A lysine on one of the target's helices stood out in the modelled binding site, because two aromatic rings of the antibody lay against it while an aspartate paired with its charge. The surface around it was largely helical and rich in charged side chains, many of them acidic. The target was a DUF4890 domain-containing protein from Bacteroidales, and the binder was an antibody Fv.

Target sequence: MTVLCSLPMSAQKRGQRLSPEEMVNKKVEQLDKVLTLTDSQEKSVRSLYTDFYSKAIKREERKAKLDELNKSIEALLTDEQKKAFTEWNSKKAERASKRKQ

Starting design: VH: EVQLQESGPSLVKPSQTLSLTCSVTGDSIEFYDWSWIRKFPGNKLEYMGYIYPGGSTYYHPSLKSRISITRDTSKNQYYLQLNSVTTEDTATYYCARHTPRYWGQGTSVTVSS VL: DIVLTQSPATLSVTPGDSVSLSCRASQSISEFLHWYQQKSHESPRLLIKYATTLLSGIPSRFSGSGSGTDFTLSINSVETEDFGMYFCQQQYTSLRTFGGGTKLEIK

Folding the sequences together gives this model.
Amino acid sequence: MTVLCSLPMSAQKRGQRLSPEEMVNKKVEQLDKVLTLTDSQEKSVRSLYTDFYSKAIKREERKAKLDELNKSIEALLTDEQKKAFTEWNSKKAERASKRKQ
Amino acid sequence: EVQLQESGPSLVKPSQTLSLTCSVTGDSIEFYDWSWIRKFPGNKLEYMGYIYPGGSTYYHPSLKSRISITRDTSKNQYYLQLNSVTTEDTATYYCARHTPRYWGQGTSVTVSS
Amino acid sequence: DIVLTQSPATLSVTPGDSVSLSCRASQSISEFLHWYQQKSHESPRLLIKYATTLLSGIPSRFSGSGSGTDFTLSINSVETEDFGMYFCQQQYTSLRTFGGGTKLEIK
């Protein structure tokens, strides 16, 4: 089965594609950089990303599935981490909006 | 608390296979990636490879033809096999858990006839 | 392969001096750089992850800065226990690589 959602957001090229495990590592590392995850949180977040990248997701479902994933991650966080997570996500949305102007 | 300990021979003859075991306590090896890293004489460190939670592996390209990293989740151990060793494989070998934050104590391996 | 060049190779200082150790990457690695200390007969110890995040239990005299290709480890007021080897390591690519190290030694 071709799993489009398991491929990196960057261009997919022969001989340069990232495996699902590599994508999970990159995402976990990005969150750990922003949030400073505990070992327990890291295990849970890794499991959530592993599940997310193991399933085929239709293009029209991608935003909803990503929102669902982010809510699951948020449920694992302390109040302080939630603030950082929200801020980080808001900055990504702001940058995307400015590029479309 | 997570602890890692390497075990295996300290002396291996050229052309033989180096086999090392990492025993892990305090965490399951089914989570995180688990690495083998070696330090050569002269203080150079090389990330040899690692095994992912799903069991697939990544290997240093220069070692790919002769390295194997495997695990036994029931024993909570993972393993290094390095085939066809030469004196240039003389090093201290470490097992480590992602990032890596936790390291074993290291085991010194000499390849000599 | 991403090459990490550490400088200087050796840095001789007196306890109480403040120092900076350089790690330069051959291409951008964003902030995916870690710093380790290794003393004689010990395993490496992670000091800083992701260029700037100090690990719990590491003295606050250690700090990290930089992103992209140029990274710095700073030690304010070096203590005798700080002498040893320092390595940077990138985790931006699947082939993880280390720098050649800087030896911090007593003058």

Binder residues carry the prefix H: or L: for the heavy or light chain, target residues carry none, and numbering is sequential along each chain. Each variant was compared with its parent, the best design up to that point. All structures and effects came from calculations on the interface, and none was measured in an experiment.

## Variant 1: H:Y52L and L:Y50E

Together, H:Y52L and L:Y50E were predicted to impair binding severely. In the parent, H:Tyr52 rested on Glu21 and Glu22, while L:Tyr50 lay across Glu29, Asp32 and Lys33 and hydrogen-bonded to Asp32. The variant could not be placed reliably on the target. A glutamate facing acidic residues was a plausible liability, but the two substitutions could not be judged separately.

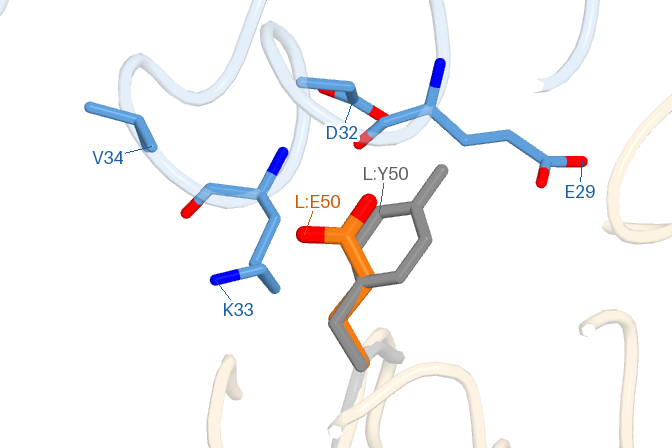
L:Y50E overlaid on the parent's pose near Glu29, Asp32 and Lys33, with the old side chain gray, the new one orange and target residues blue. Here and below, any dashes link polar atoms that lie close in one sampled model; a bond that most other predictions lack is treated as absent in the text.

## Variant 2: H:Y52T and L:Y50R

The predicted effect of H:Y52T with L:Y50R was strongly negative. The same two rings were removed, and again no dependable binding geometry emerged. Arginine might have complemented Glu29 and Asp32, but any such attraction evidently fell short in this combination.

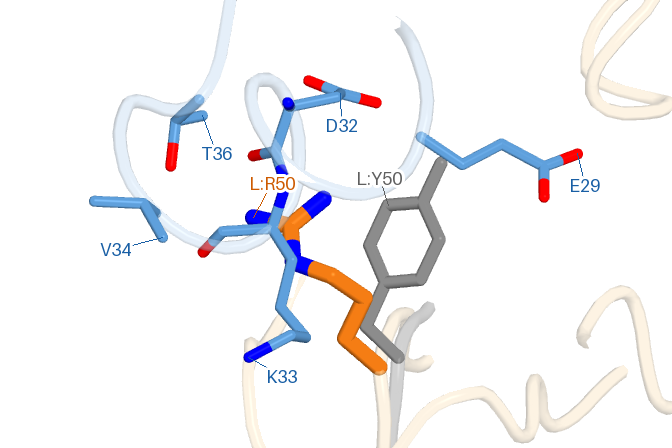
L:Y50R overlaid on the parent's pose, with Glu29, Asp32, Lys33 and Thr36.

## Variant 3: L:Y50R

With L:Y50R alone, predicted affinity decreased sharply. The binding mode was uncertain even with H:Tyr52 intact, so the light-chain substitution was sufficient to do the damage. This patch probably suited a flat ring with a hydrogen-bonding hydroxyl better than a flexible cation, which would also have lain near Lys33.

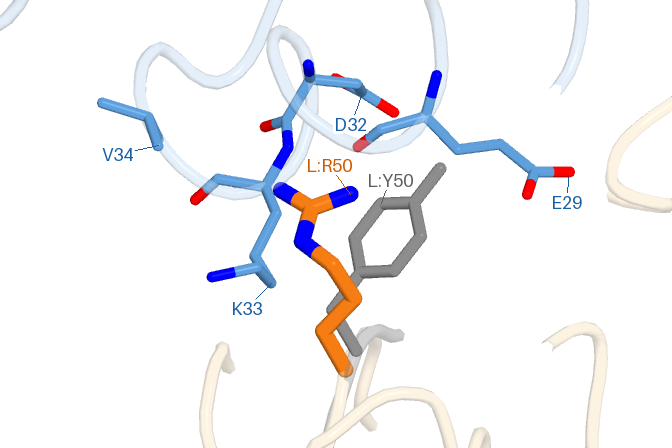
L:Y50R superimposed on the parent's pose beside Glu29, Asp32, Lys33 and Val34.

## Variant 4: L:K49S

The framework substitution L:K49S was expected to give a much weaker binder. L:Lys49 had formed a salt bridge with Asp32, which a short, neutral serine could not reproduce. No trustworthy pose was obtained, but the result suggested that this ion pair helped to anchor the light chain. The starting design remained the parent.

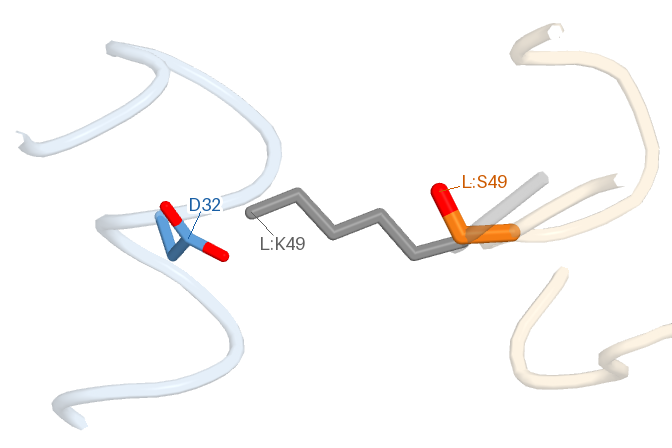
L:K49S beside Asp32.

## Variant 5: H:Y52F

H:Y52F was predicted to improve binding, and the variant became the parent. Phenylalanine kept the packing against Glu21 and Glu22 and extended it to Asn25. Elsewhere, L:Phe32 replaced L:Glu31 in packing against Lys33. The tyrosine hydroxyl had made no hydrogen bond to the target, so its removal may have spared a desolvation cost and let the ring settle closer.

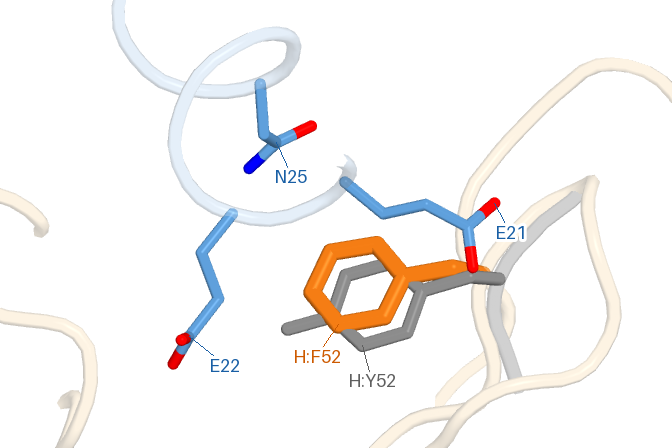
H:Y52F with Glu21, Glu22 and Asn25.

## Variant 6: H:F52H

The modelled interface deteriorated markedly with H:F52H. Histidine still touched Glu21 and Glu22 but no longer reached Asn25, and the hydrogen bond from L:Ser94 to Glu22 disappeared. Aromatic character alone seemed insufficient, since the smaller, more polar imidazole was a poor stand-in for a phenyl ring.

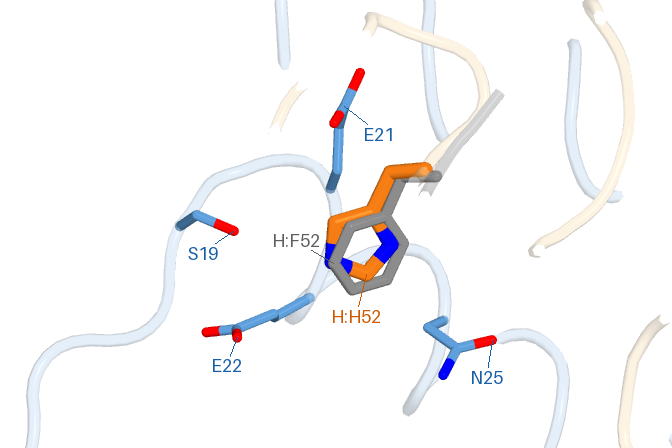
H:F52H among Ser19, Glu21, Glu22 and Asn25.

## Variant 7: H:F31Y and H:F52L

Combining H:F31Y with H:F52L decreased predicted affinity. H:Tyr31 preserved the packing on Lys43 and added a backbone hydrogen bond to Arg46. H:Leu52 retained only Glu21 of the ring's former partners, and H:Asp33 lost its hydrogen bond to Asn25. New contacts between H:Tyr58 and Glu22 did not make up the difference. Reduced coverage by leucine was the likelier cause, although this pair did not isolate it.

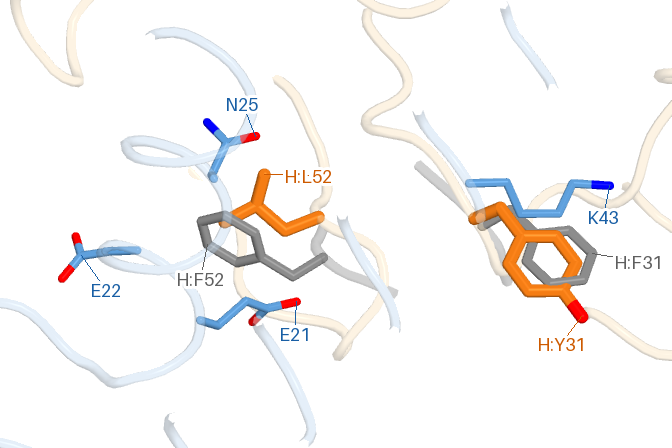
H:F52L and H:F31Y with Glu21, Glu22, Asn25 and Lys43.

## Variant 8: H:G54L and H:R97P

The pair H:G54L and H:R97P had a large negative predicted effect. H:Leu54 kept the glycine's backbone hydrogen bond to Glu21 and gained packing against Glu21 and Thr50. H:Pro97, however, made no lasting contact where arginine had formed a salt bridge with Asp39. The lost ion pair, or distortion of CDR-H3 by proline, may have outweighed the gain, though replacing a loop glycine could also have introduced strain.

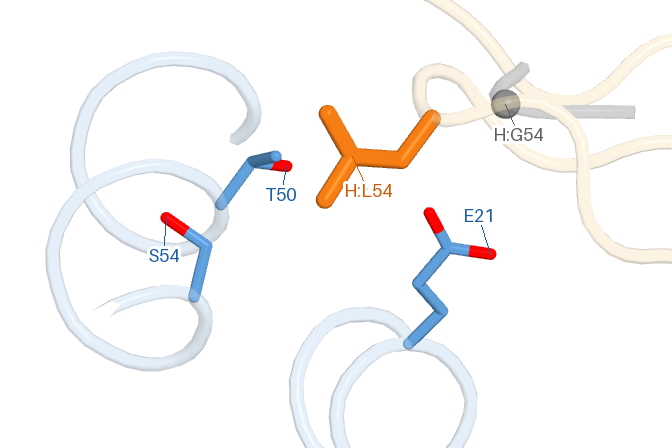
H:G54L near the target's Glu21, Thr50 and Ser54.

## Variant 9: H:Y32F and L:Q91S

The variant carrying H:Y32F and L:Q91S was expected to be a stronger binder, and both substitutions were carried forward alongside H:Y52F. H:Phe32 stayed against Glu42 and Lys43 but gave up the tyrosine's hydrogen bond to the Asp39 backbone. L:Ser91 hydrogen-bonded to Glu29 as glutamine had, without packing against it, and L:Glu31 regained its packing on Lys33. These contacts did not readily explain the gain, and neither substitution could be credited alone.

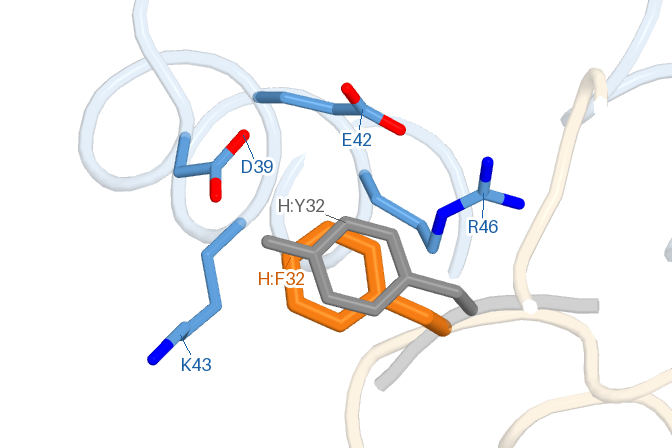
H:Y32F with Asp39, Glu42, Lys43 and Arg46.

## Variant 10: H:D33V and L:L95P

H:D33V together with L:L95P was predicted to impair binding. In the new parent, H:Asp33 hydrogen-bonded to Asn25 and formed a salt bridge with Arg46, whereas valine only grazed them. The bond from L:Ser91 to Glu29 was also lost, although CDR-H2 gained backbone hydrogen bonds to Glu21. Neither L:Leu95 nor L:Pro95 engaged the target consistently, which pointed to the missing carboxylate without excluding an indirect effect of proline.

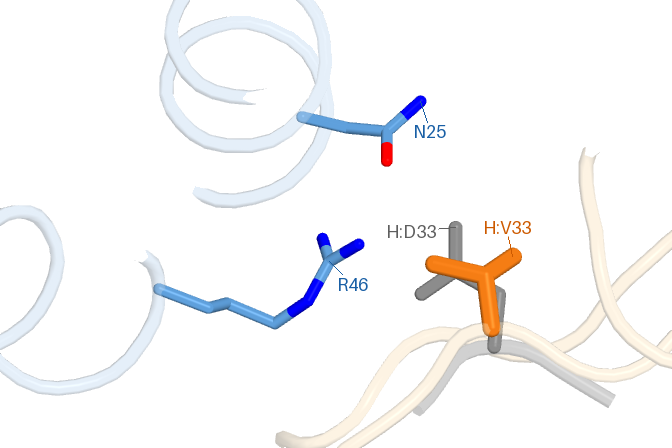
H:D33V with Asn25 and Arg46.

## Variant 11: L:F32Y

L:F32Y left predicted affinity essentially unchanged, and the parent was retained. Tyrosine lay against Glu29 and Lys33 as phenylalanine had, but lost touch with Gln30, while H:Phe52 lost its contact with Asn25. The added hydroxyl found no target partner and appeared to be merely tolerated.

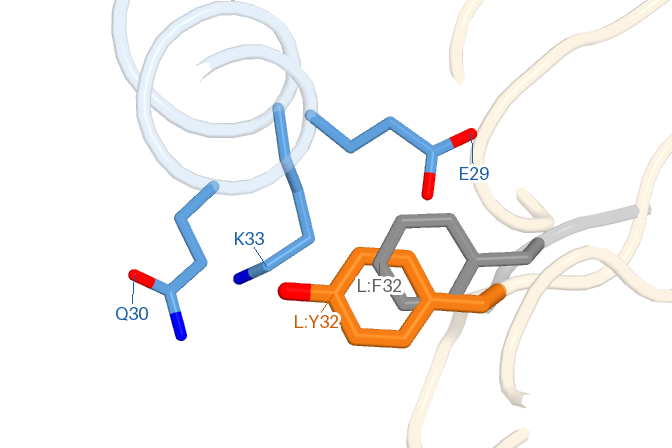
L:F32Y alongside Glu29, Gln30 and Lys33.

## Variant 12: H:F31Y

On its own, H:F31Y had a neutral predicted effect and was not adopted. Either ring packed against Lys43, and the hydroxyl added no interaction. This supported the idea that H:F52L had been the burden in variant 7, although the parent had since changed.

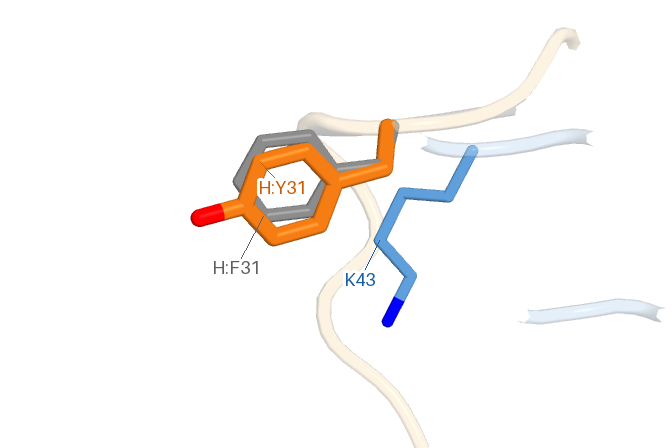
H:F31Y next to Lys43.

## Variant 13: H:F31D and H:D33V

With H:F31D and H:D33V, the modelled interface deteriorated greatly. H:Asp31 stayed in contact with Lys43 and formed a salt bridge to it, but H:Asp27 lost its own, so the lysine had simply changed partners. H:Val33 again scarcely reached Asn25 and Arg46, and L:Phe32 and L:Ser91 lost contacts with Glu29. The larger loss than in variant 10 suggested an added cost of removing the H:Phe31 ring.

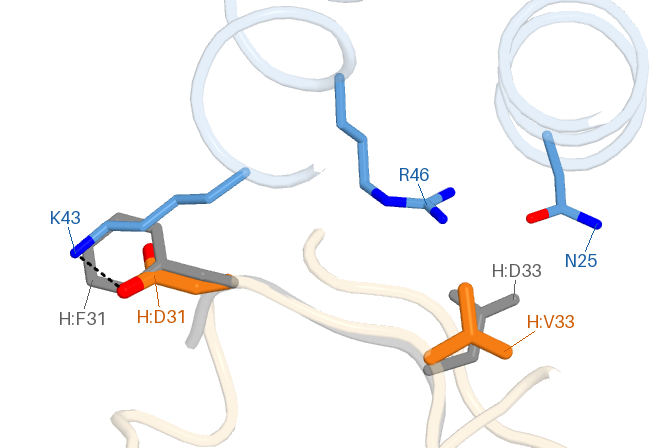
H:F31D and H:D33V with Asn25, Lys43 and Arg46.

## Variant 14: H:D33T and L:E31Y

H:D33T combined with L:E31Y was expected to yield a far weaker binder. Threonine, though polar, made only glancing contact with Asn25 and Arg46. L:Tyr31 packed against Lys33 but could not replace the glutamate's salt bridge, and L:Phe32 came away from Glu29 and Lys33. New backbone hydrogen bonds to Glu21 and Lys26 did not compensate. The loss of an ion pair from each chain was a likely explanation, with the share of each unknown.

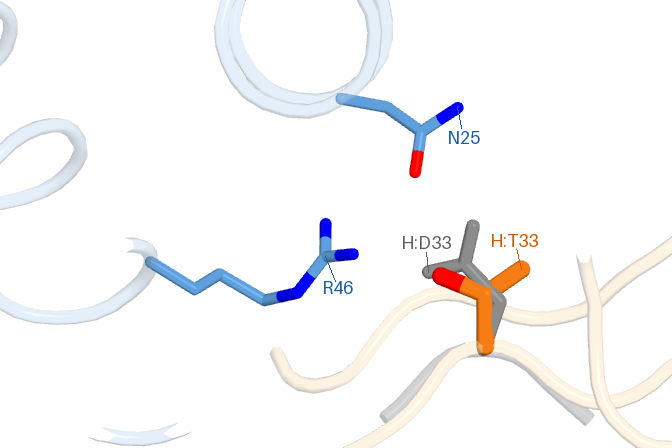
H:D33T beside Asn25 and Arg46.

## Variant 15: H:F31L

Predicted affinity decreased with H:F31L. Leucine still packed against Lys43, so the contacts alone did not account for the result. An aromatic face may have suited the lysine better, through broader packing or a cation–π interaction, consistent with the tolerance of tyrosine here.

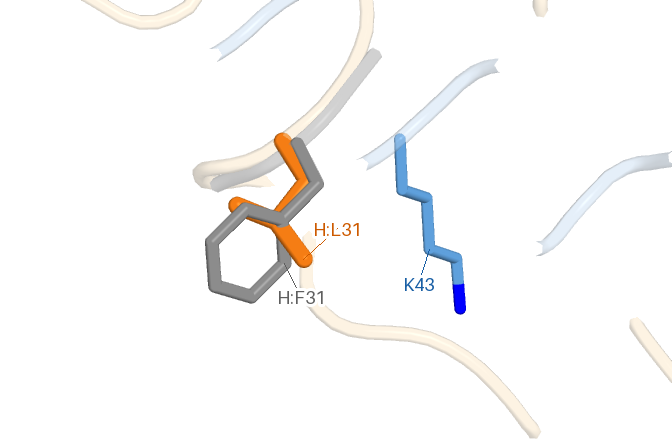
H:F31L next to Lys43.

## What the predictions favored

The best design was variant 9, which carried H:Y32F, H:Y52F and L:Q91S. It was predicted to bind far better than the starting design, although its interface was modelled with only moderate confidence.

Final design: VH: EVQLQESGPSLVKPSQTLSLTCSVTGDSIEFFDWSWIRKFPGNKLEYMGYIFPGGSTYYHPSLKSRISITRDTSKNQYYLQLNSVTTEDTATYYCARHTPRYWGQGTSVTVSS VL: DIVLTQSPATLSVTPGDSVSLSCRASQSISEFLHWYQQKSHESPRLLIKYATTLLSGIPSRFSGSGSGTDFTLSINSVETEDFGMYFCQQSYTSLRTFGGGTKLEIK

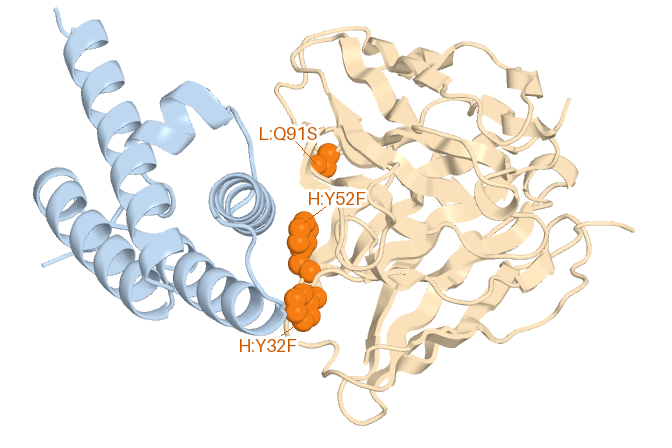
The final complex, with the target pale blue, the binder pale orange and the side chains from H:Y32F, H:Y52F and L:Q91S as orange spheres.

Despite the target's charged surface, the predictions favored aromatic rings laid across its side chains. These were H:Phe52 over Glu21, Glu22 and Asn25, L:Tyr50 over Glu29, Asp32 and Lys33, and either phenylalanine or tyrosine at H:31 and L:32. H:Phe32 and a small hydrogen-bonding serine at L:91 were favored as a pair.

Around the rings, the preferred designs kept complementary charges: L:Lys49 for Asp32, H:Asp33 for Arg46, H:Arg97 for Asp39, L:Glu31 for Lys33 and H:Asp27 for Lys43. Of these, only L:Lys49 was tested alone, and H:Asp27 was never varied. The predictions argued against neutralizing the tested ion pairs and against exchanging the rings for aliphatic, small polar or charged side chains, even where a new charge appeared to match the target.